Reading a minibinder's interface with an Asgard UPF0235 protein

The starting design is a 79-residue minibinder that lays two helices against its target, the UPF0235 protein BAJATHORv1_20067 from the Asgard group. All structures here are models, so every effect on binding is a prediction, not a measurement.

Target sequence: MTEEAAWDSESGTFLRVVVKPKSRERELIADIEQSWVVINLKSAARGGKANTELVKRVSKLFGLSTSEVLLVKGQRSREKIIQIYGLTAKEVMITLKASHKQ

Starting binder: PSKVDRGLAALYDIFMAGVRLTDDILQNNPGLSEEQRKQVRKSFKEFADKVQIVADALMELMDIEDANAGNPEIAALFQ

The binder's first helix rests Tyr12, Phe15 and Val19 on target strands bearing Phe14, Leu70, Val72 and Lys73. Its second helix runs from the target's Ser11 and Tyr85 to its Gly48 and Asn51. At one end, the binder's Asp5, Glu65 and Asp66 pair with target Arg76; at the other, its Arg41 pairs with target Glu10.

Every mutation is in the binder. Each variant is built on and compared with the reference, the best design so far, which changes only where stated.

Q: What does Phe44Thr do in the second helix?

A: It is predicted to be very harmful. Phenylalanine lies against target Ser11 and Tyr85, whereas threonine makes no lasting contact. The binder shifts, and its Phe15 leaves target Phe14 and Val72. The large ring probably helps seat the whole interface.

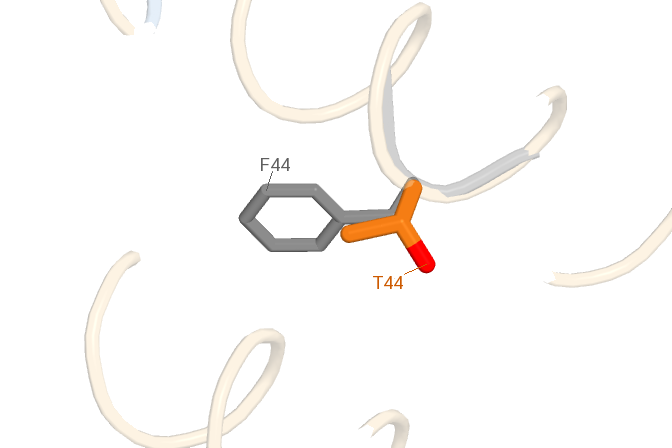
Phe44Thr with the old binder overlaid on the new pose, old side chain gray and new orange; target residues, blue in other close-ups, are too distant to appear. The close-ups each come from a single predicted structure, whose polar contacts are dashed; the text follows the consensus of the predictions, so the two can differ.

Q: How does Met59Tyr fare, farther along that helix?

A: The mutation is predicted to be harmful. Methionine touches target Asn51 and Gln75; tyrosine keeps Asn51 but trades Gln75 for Gly48. The binder again shifts, pulling its Phe15 off target Phe14 and Val72. A rigid ring may fit here less easily than a flexible chain.

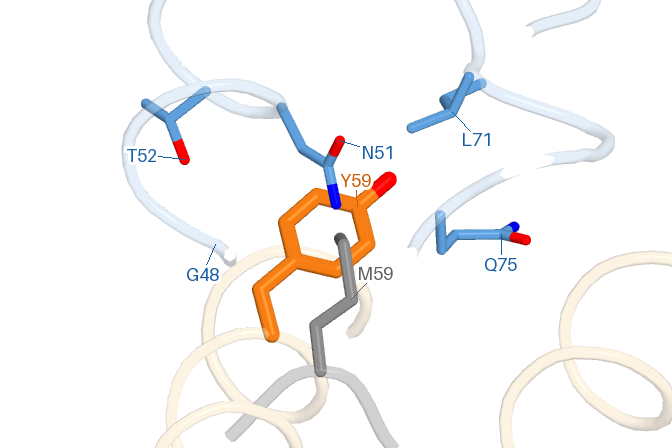
Met59Tyr with target Gly48, Asn51 and Gln75.

Q: What about Met16Val in the first helix?

A: This is predicted to be harmful. Methionine only grazes target Phe14, and valine has no stable contact. So small a loss explains little, though valine's weaker preference for helices may contribute.

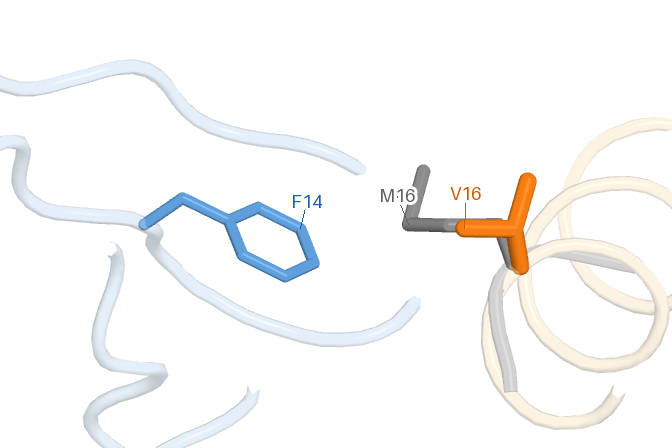
Met16Val beside target Phe14.

Q: What happens with Leu8Phe + Gln27Arg?

A: The pair is predicted to be helpful and becomes the reference. Position 8 touches target Gln75 with either side chain. At the first helix's other end, arginine keeps glutamine's contact with target Glu10 and adds a salt bridge. That charge pairing is a plausible cause, but neither mutation is tested alone.

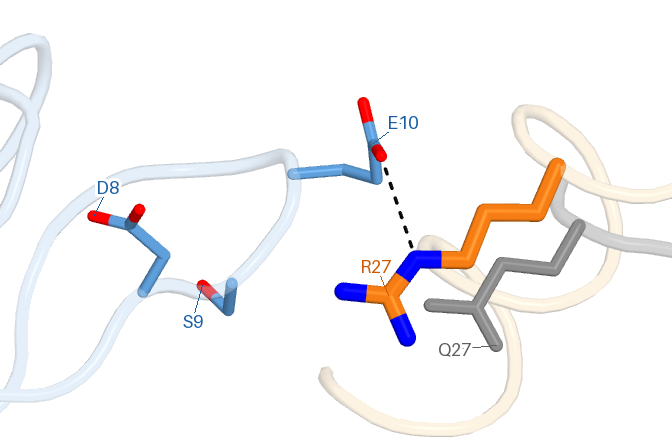
Gln27Arg near target Asp8, Ser9 and Glu10.

Q: What does Ala55Asn do in the second helix?

A: It is predicted to be helpful and is carried forward. Alanine has no regular partner, while asparagine hydrogen-bonds to target Gln75 and the backbone of target Leu71. Its amide seems to have the reach and polarity to use groups that a methyl cannot.

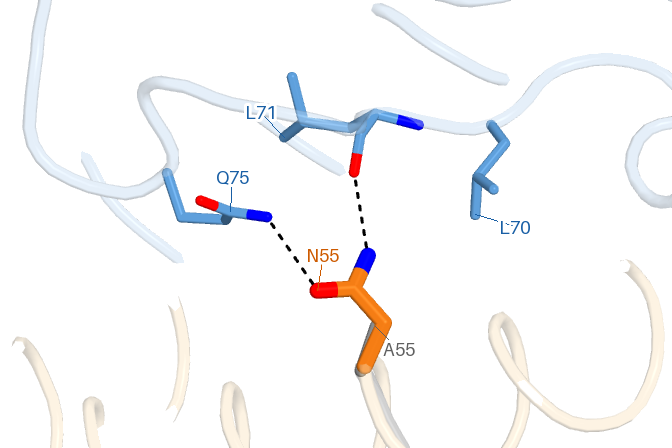
Ala55Asn with target Leu70, Leu71 and Gln75.

Q: How does Gln36Glu + Arg41Tyr + Asp56Asn compare?

A: Predicted to be helpful, this set forms the next reference. Positions 36 and 56 stay clear of the target. Arg41's salt bridge and backbone hydrogen bond to target Glu10 give way to a hydrogen bond from tyrosine, while binder Phe44 gains contact with target Tyr85. With Arg27 already pairing with that glutamate, another positive charge may be unnecessary, though the credit cannot be divided.

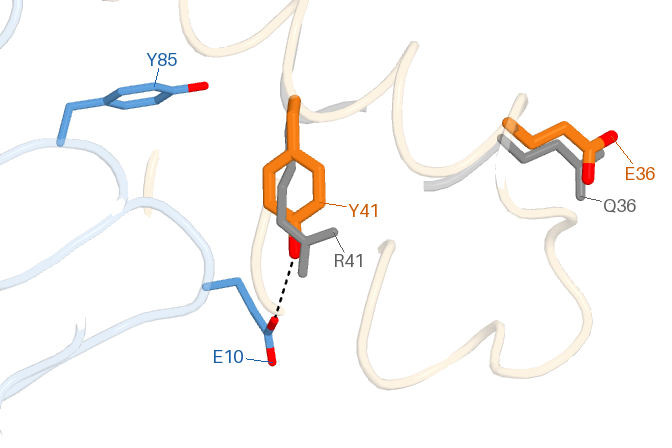
Arg41Tyr and Gln36Glu, with target Glu10 and Tyr85.

Q: What follows from Tyr41Lys + Met59Gln + Met62Thr?

A: Together they are predicted to be harmful. Lysine merely brushes target Glu10, losing tyrosine's hydrogen bond. Gln59 gains a hydrogen bond to target Asn51 but leaves Gln75, and Thr62 keeps only Arg76 of methionine's target partners, dropping Gly47 and Gln75. The new bond may not repay the lost nonpolar coverage.

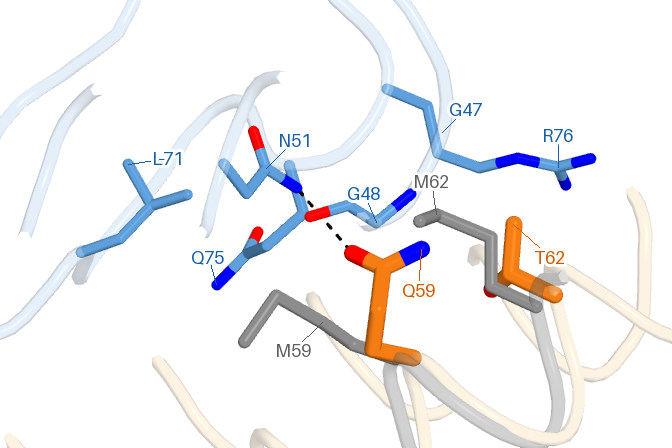
Met59Gln and Met62Thr near target Gly47, Asn51, Gln75 and Arg76.

Q: And Phe8Leu + Leu26Met?

A: This pair is predicted to be harmless, with no real gain, so the reference stands. Position 8 still meets target Gln75, and position 26 still meets target Glu10. Both seem to tolerate these hydrophobic swaps, hinting that Gln27Arg mattered more than Leu8Phe earlier.

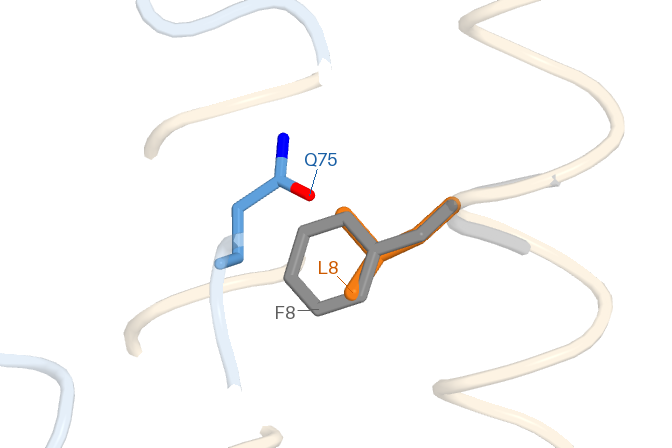
Phe8Leu beside target Gln75.

Q: What comes of Asp23Lys + Phe44Tyr + Val51Thr?

A: The combination is predicted to be very harmful. Lysine still touches target Glu10 but loses aspartate's hydrogen bond to its backbone and the contact with target Ser9. Tyr44 retains target Ser11 and Tyr85, and Thr51 sits closer to target Leu70 than valine does. The lost bond is one suspect; hydroxyls added to nonpolar side chains are another.

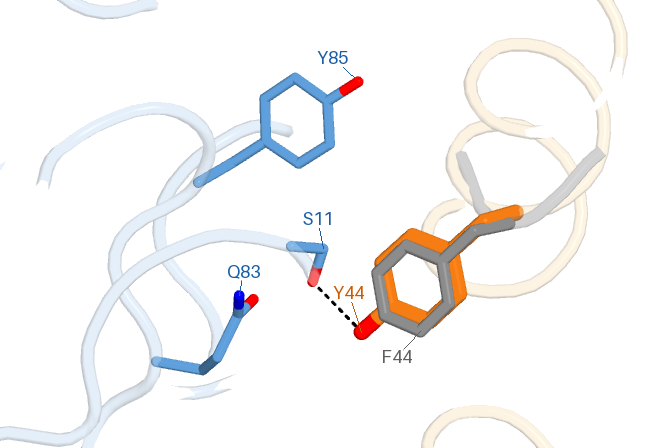
Phe44Tyr with target Ser11, Gln83 and Tyr85.

Q: How about Tyr12His + Asp63Glu?

A: The variant is predicted to be harmful. Histidine keeps tyrosine's target partners, Val72 and Lys73. Glutamate preserves the hydrogen bond to target Gly48's backbone and adds one to that of Lys49. These contacts do not explain the decline, although histidine offers less hydrophobic surface.

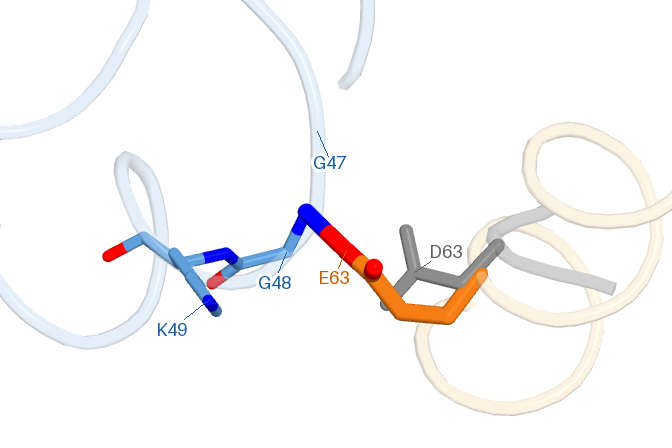
Asp63Glu beside target Gly47, Gly48 and Lys49.

Q: What is the effect of Phe8Met + Gln52Asn + Glu65Asp?

A: It is predicted to be harmful. Met8 stays against target Gln75, and Asp65 keeps the salt bridge to target Arg76. Asn52 still touches target Leu70 but lacks glutamine's hydrogen bonds to the backbone of target Thr66 and Val69. Being one carbon shorter, it probably cannot reach them.

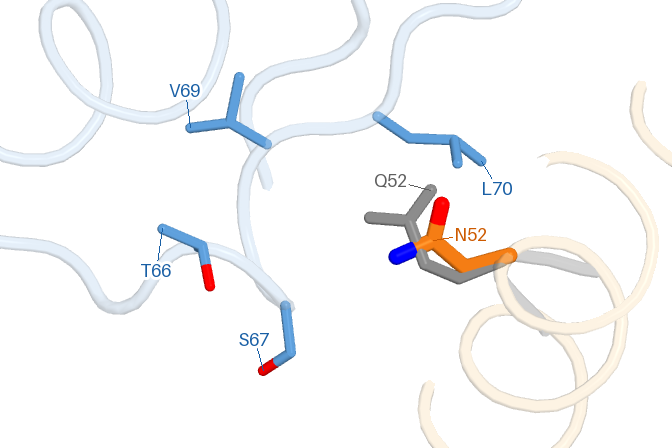
Gln52Asn with target Thr66, Val69 and Leu70.

Q: Where does Val4Leu + Phe8Leu + Leu26Glu lead?

A: This set is predicted to be strongly harmful. Position 4 still skims target Arg76, and position 8 still touches target Gln75. Glu26, however, replaces a neutral neighbor of target Glu10 with a like charge. Repulsion is the likeliest cause, since Leu8 appears in a harmless variant.

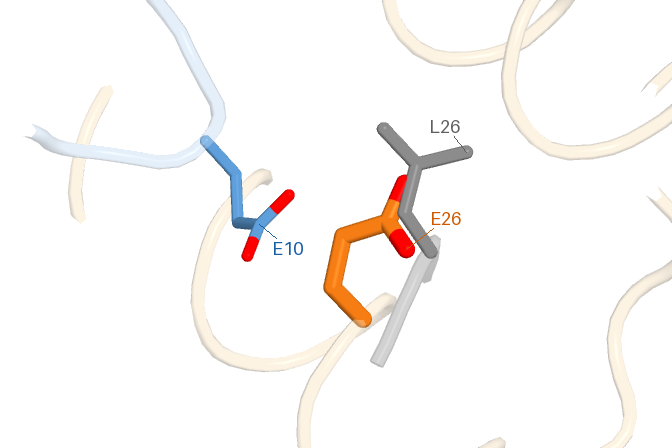
Leu26Glu beside target Glu10.

Q: What does Glu65Arg do, late in the second helix?

A: It is predicted to be very harmful. A salt bridge to target Arg76 becomes an encounter between positive charges, and binder Asp66 loses its bridge to that arginine too. The reversal probably both removes attraction and adds repulsion.

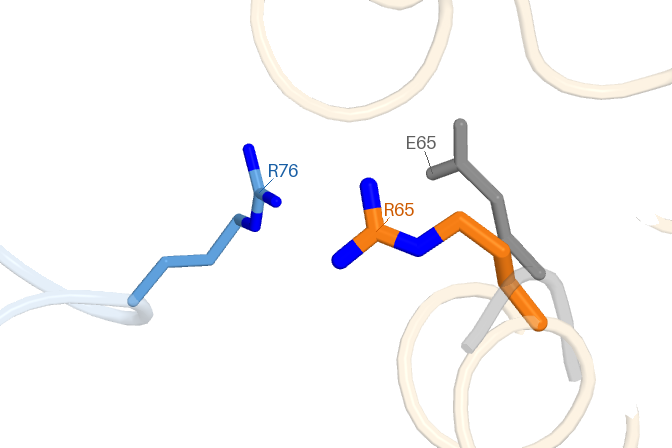
Glu65Arg beside target Arg76.

Q: How does Ser2Glu + Asp5Glu + Phe8Gln fare?

A: The trio is predicted to be markedly harmful. Glu2 loses serine's faint contact with target Arg76, and Glu5 keeps aspartate's salt bridge to it but fits less snugly. Gln8 still touches target Gln75. Losing hydrophobic character at position 8 may matter, but these modest contact changes leave the size of the drop unexplained.

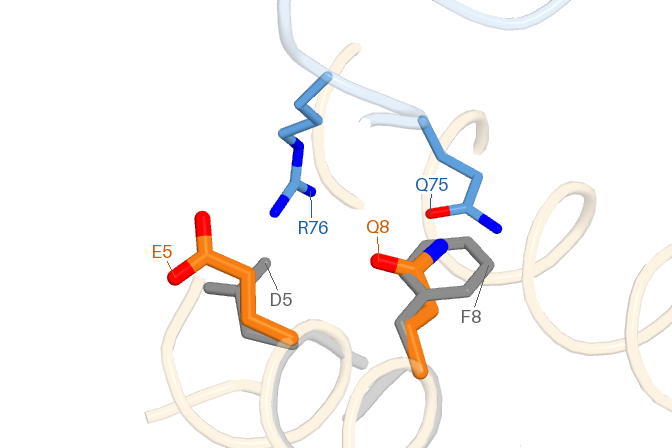
Asp5Glu and Phe8Gln with target Gln75 and Arg76.

Q: What about Val4Ile + Asn55Tyr + Met62Phe?

A: These are predicted to be very harmful together. Position 4 remains at the fringe of target Arg76. Tyr55 exchanges asparagine's hydrogen bonds to target Leu71 and Gln75 for one to Val72's backbone, and Phe62 loses target Gln75. Binder Gln52 also gives up its bond to target Val69, suggesting that the bulky rings disturb the second helix's fit.

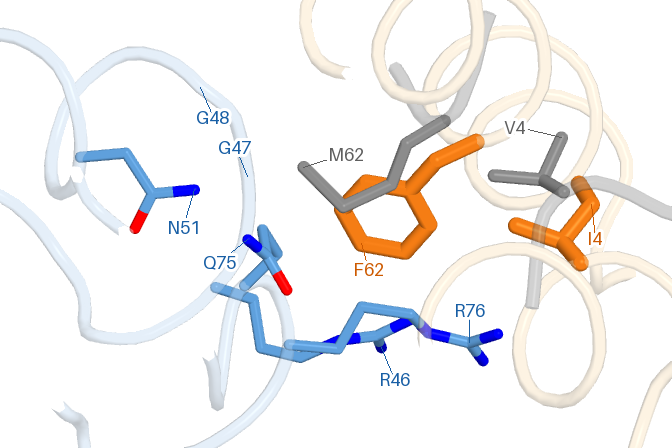
Met62Phe and Val4Ile, with target Gly47, Gln75 and Arg76.

Q: What happens with Asp66Phe?

A: It is predicted to be harmless, an even trade that is not adopted. Aspartate's salt bridge to target Arg76 disappears, and phenylalanine finds no consistent partner. Binder Ser2 gains a hydrogen bond to that arginine, which may compensate, and Asp5 and Glu65 still supply negative charge.

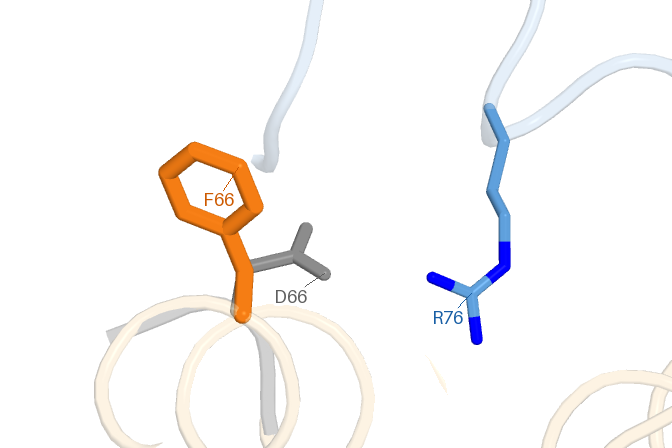
Asp66Phe near target Arg76.

Q: And Val19Ala, in the first helix?

A: The mutation is predicted to be harmful. Valine nestles against target Phe14, whereas alanine only brushes it and target Ser11. Removing two methyl groups probably leaves the aromatic ring less well covered.

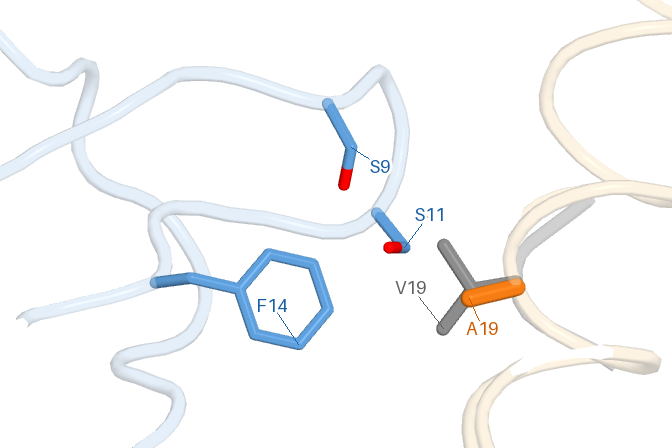
Val19Ala with target Ser9, Ser11 and Phe14.

Q: What does Phe8Leu + Tyr41Arg + Phe44Gly do?

A: This variant is predicted to be harmful. Leu8 keeps target Gln75, but Arg41 hardly reaches target Glu10, losing tyrosine's hydrogen bond. Glycine abandons target Ser11 and Tyr85. That fits a role for the Phe44 ring, though the contacts do not show why the drop is smaller than with threonine.

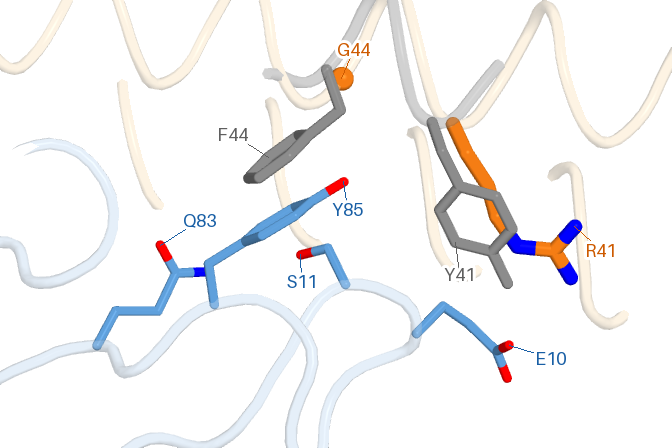
Phe44Gly and Tyr41Arg near target Glu10, Ser11 and Tyr85.

Q: How does Val4Gln + Gln52Val compare?

A: The pair is predicted to be very harmful. Position 4 stays in marginal contact with target Arg76. Val52 touches target Leu70, but its side chain cannot form glutamine's hydrogen bonds to the backbone of target Thr66 and Val69. The variant containing Gln52Asn loses the same bonds, which points to their importance without isolating it.

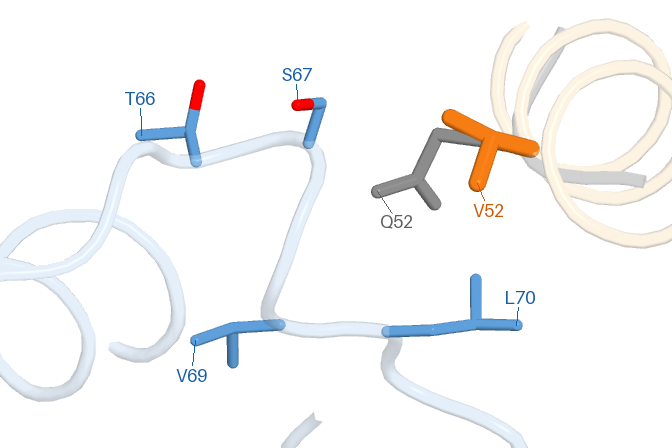
Gln52Val with target Thr66, Val69 and Leu70.

The best design overall carries Leu8Phe + Gln27Arg + Gln36Glu + Arg41Tyr + Ala55Asn + Asp56Asn. It is predicted to bind far better than the start, with a confidently modeled interface.

Final binder: PSKVDRGFAALYDIFMAGVRLTDDILRNNPGLSEEERKQVYKSFKEFADKVQIVNNALMELMDIEDANAGNPEIAALFQ

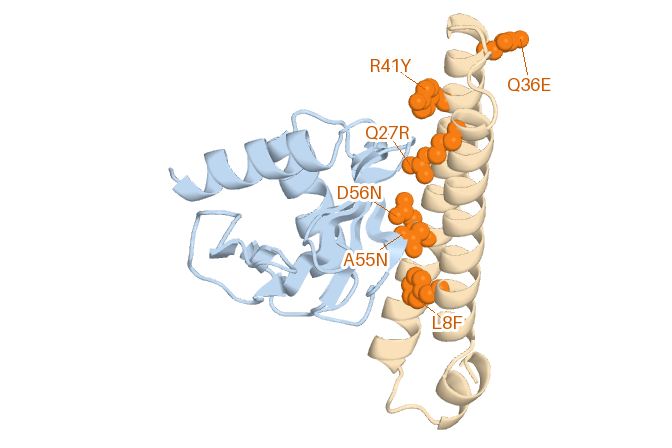
The final complex, target pale blue and binder pale orange, with side chains that differ from the start as orange spheres.

The predictions favor a binder that covers the target's strands with nonpolar side chains: Phe44 against target Ser11 and Tyr85, and Met16 and Val19 against target Phe14. Binder Tyr12 and Phe15 extend this patch, though neither is tested alone. Near target Asn51 and Gln75, the favored choices are flexible methionines at binder positions 59 and 62, and phenylalanine or leucine at 8.

They also favor amides that reach the target's backbone, clearly at binder Asn55 and probably at Gln52. Target Arg76 is best met by acidic residues, particularly Glu65, while Asp66 appears dispensable. Around target Glu10, the preferred arrangement combines Arg27's positive charge, hydrogen bonds from Asp23 and Tyr41, and a neutral, hydrophobic residue at 26.

The models argue against placing like charges beside target Glu10 or Arg76, shrinking the binder's hydrophobic contacts, or putting bulky rings at binder position 59 and possibly 55 and 62.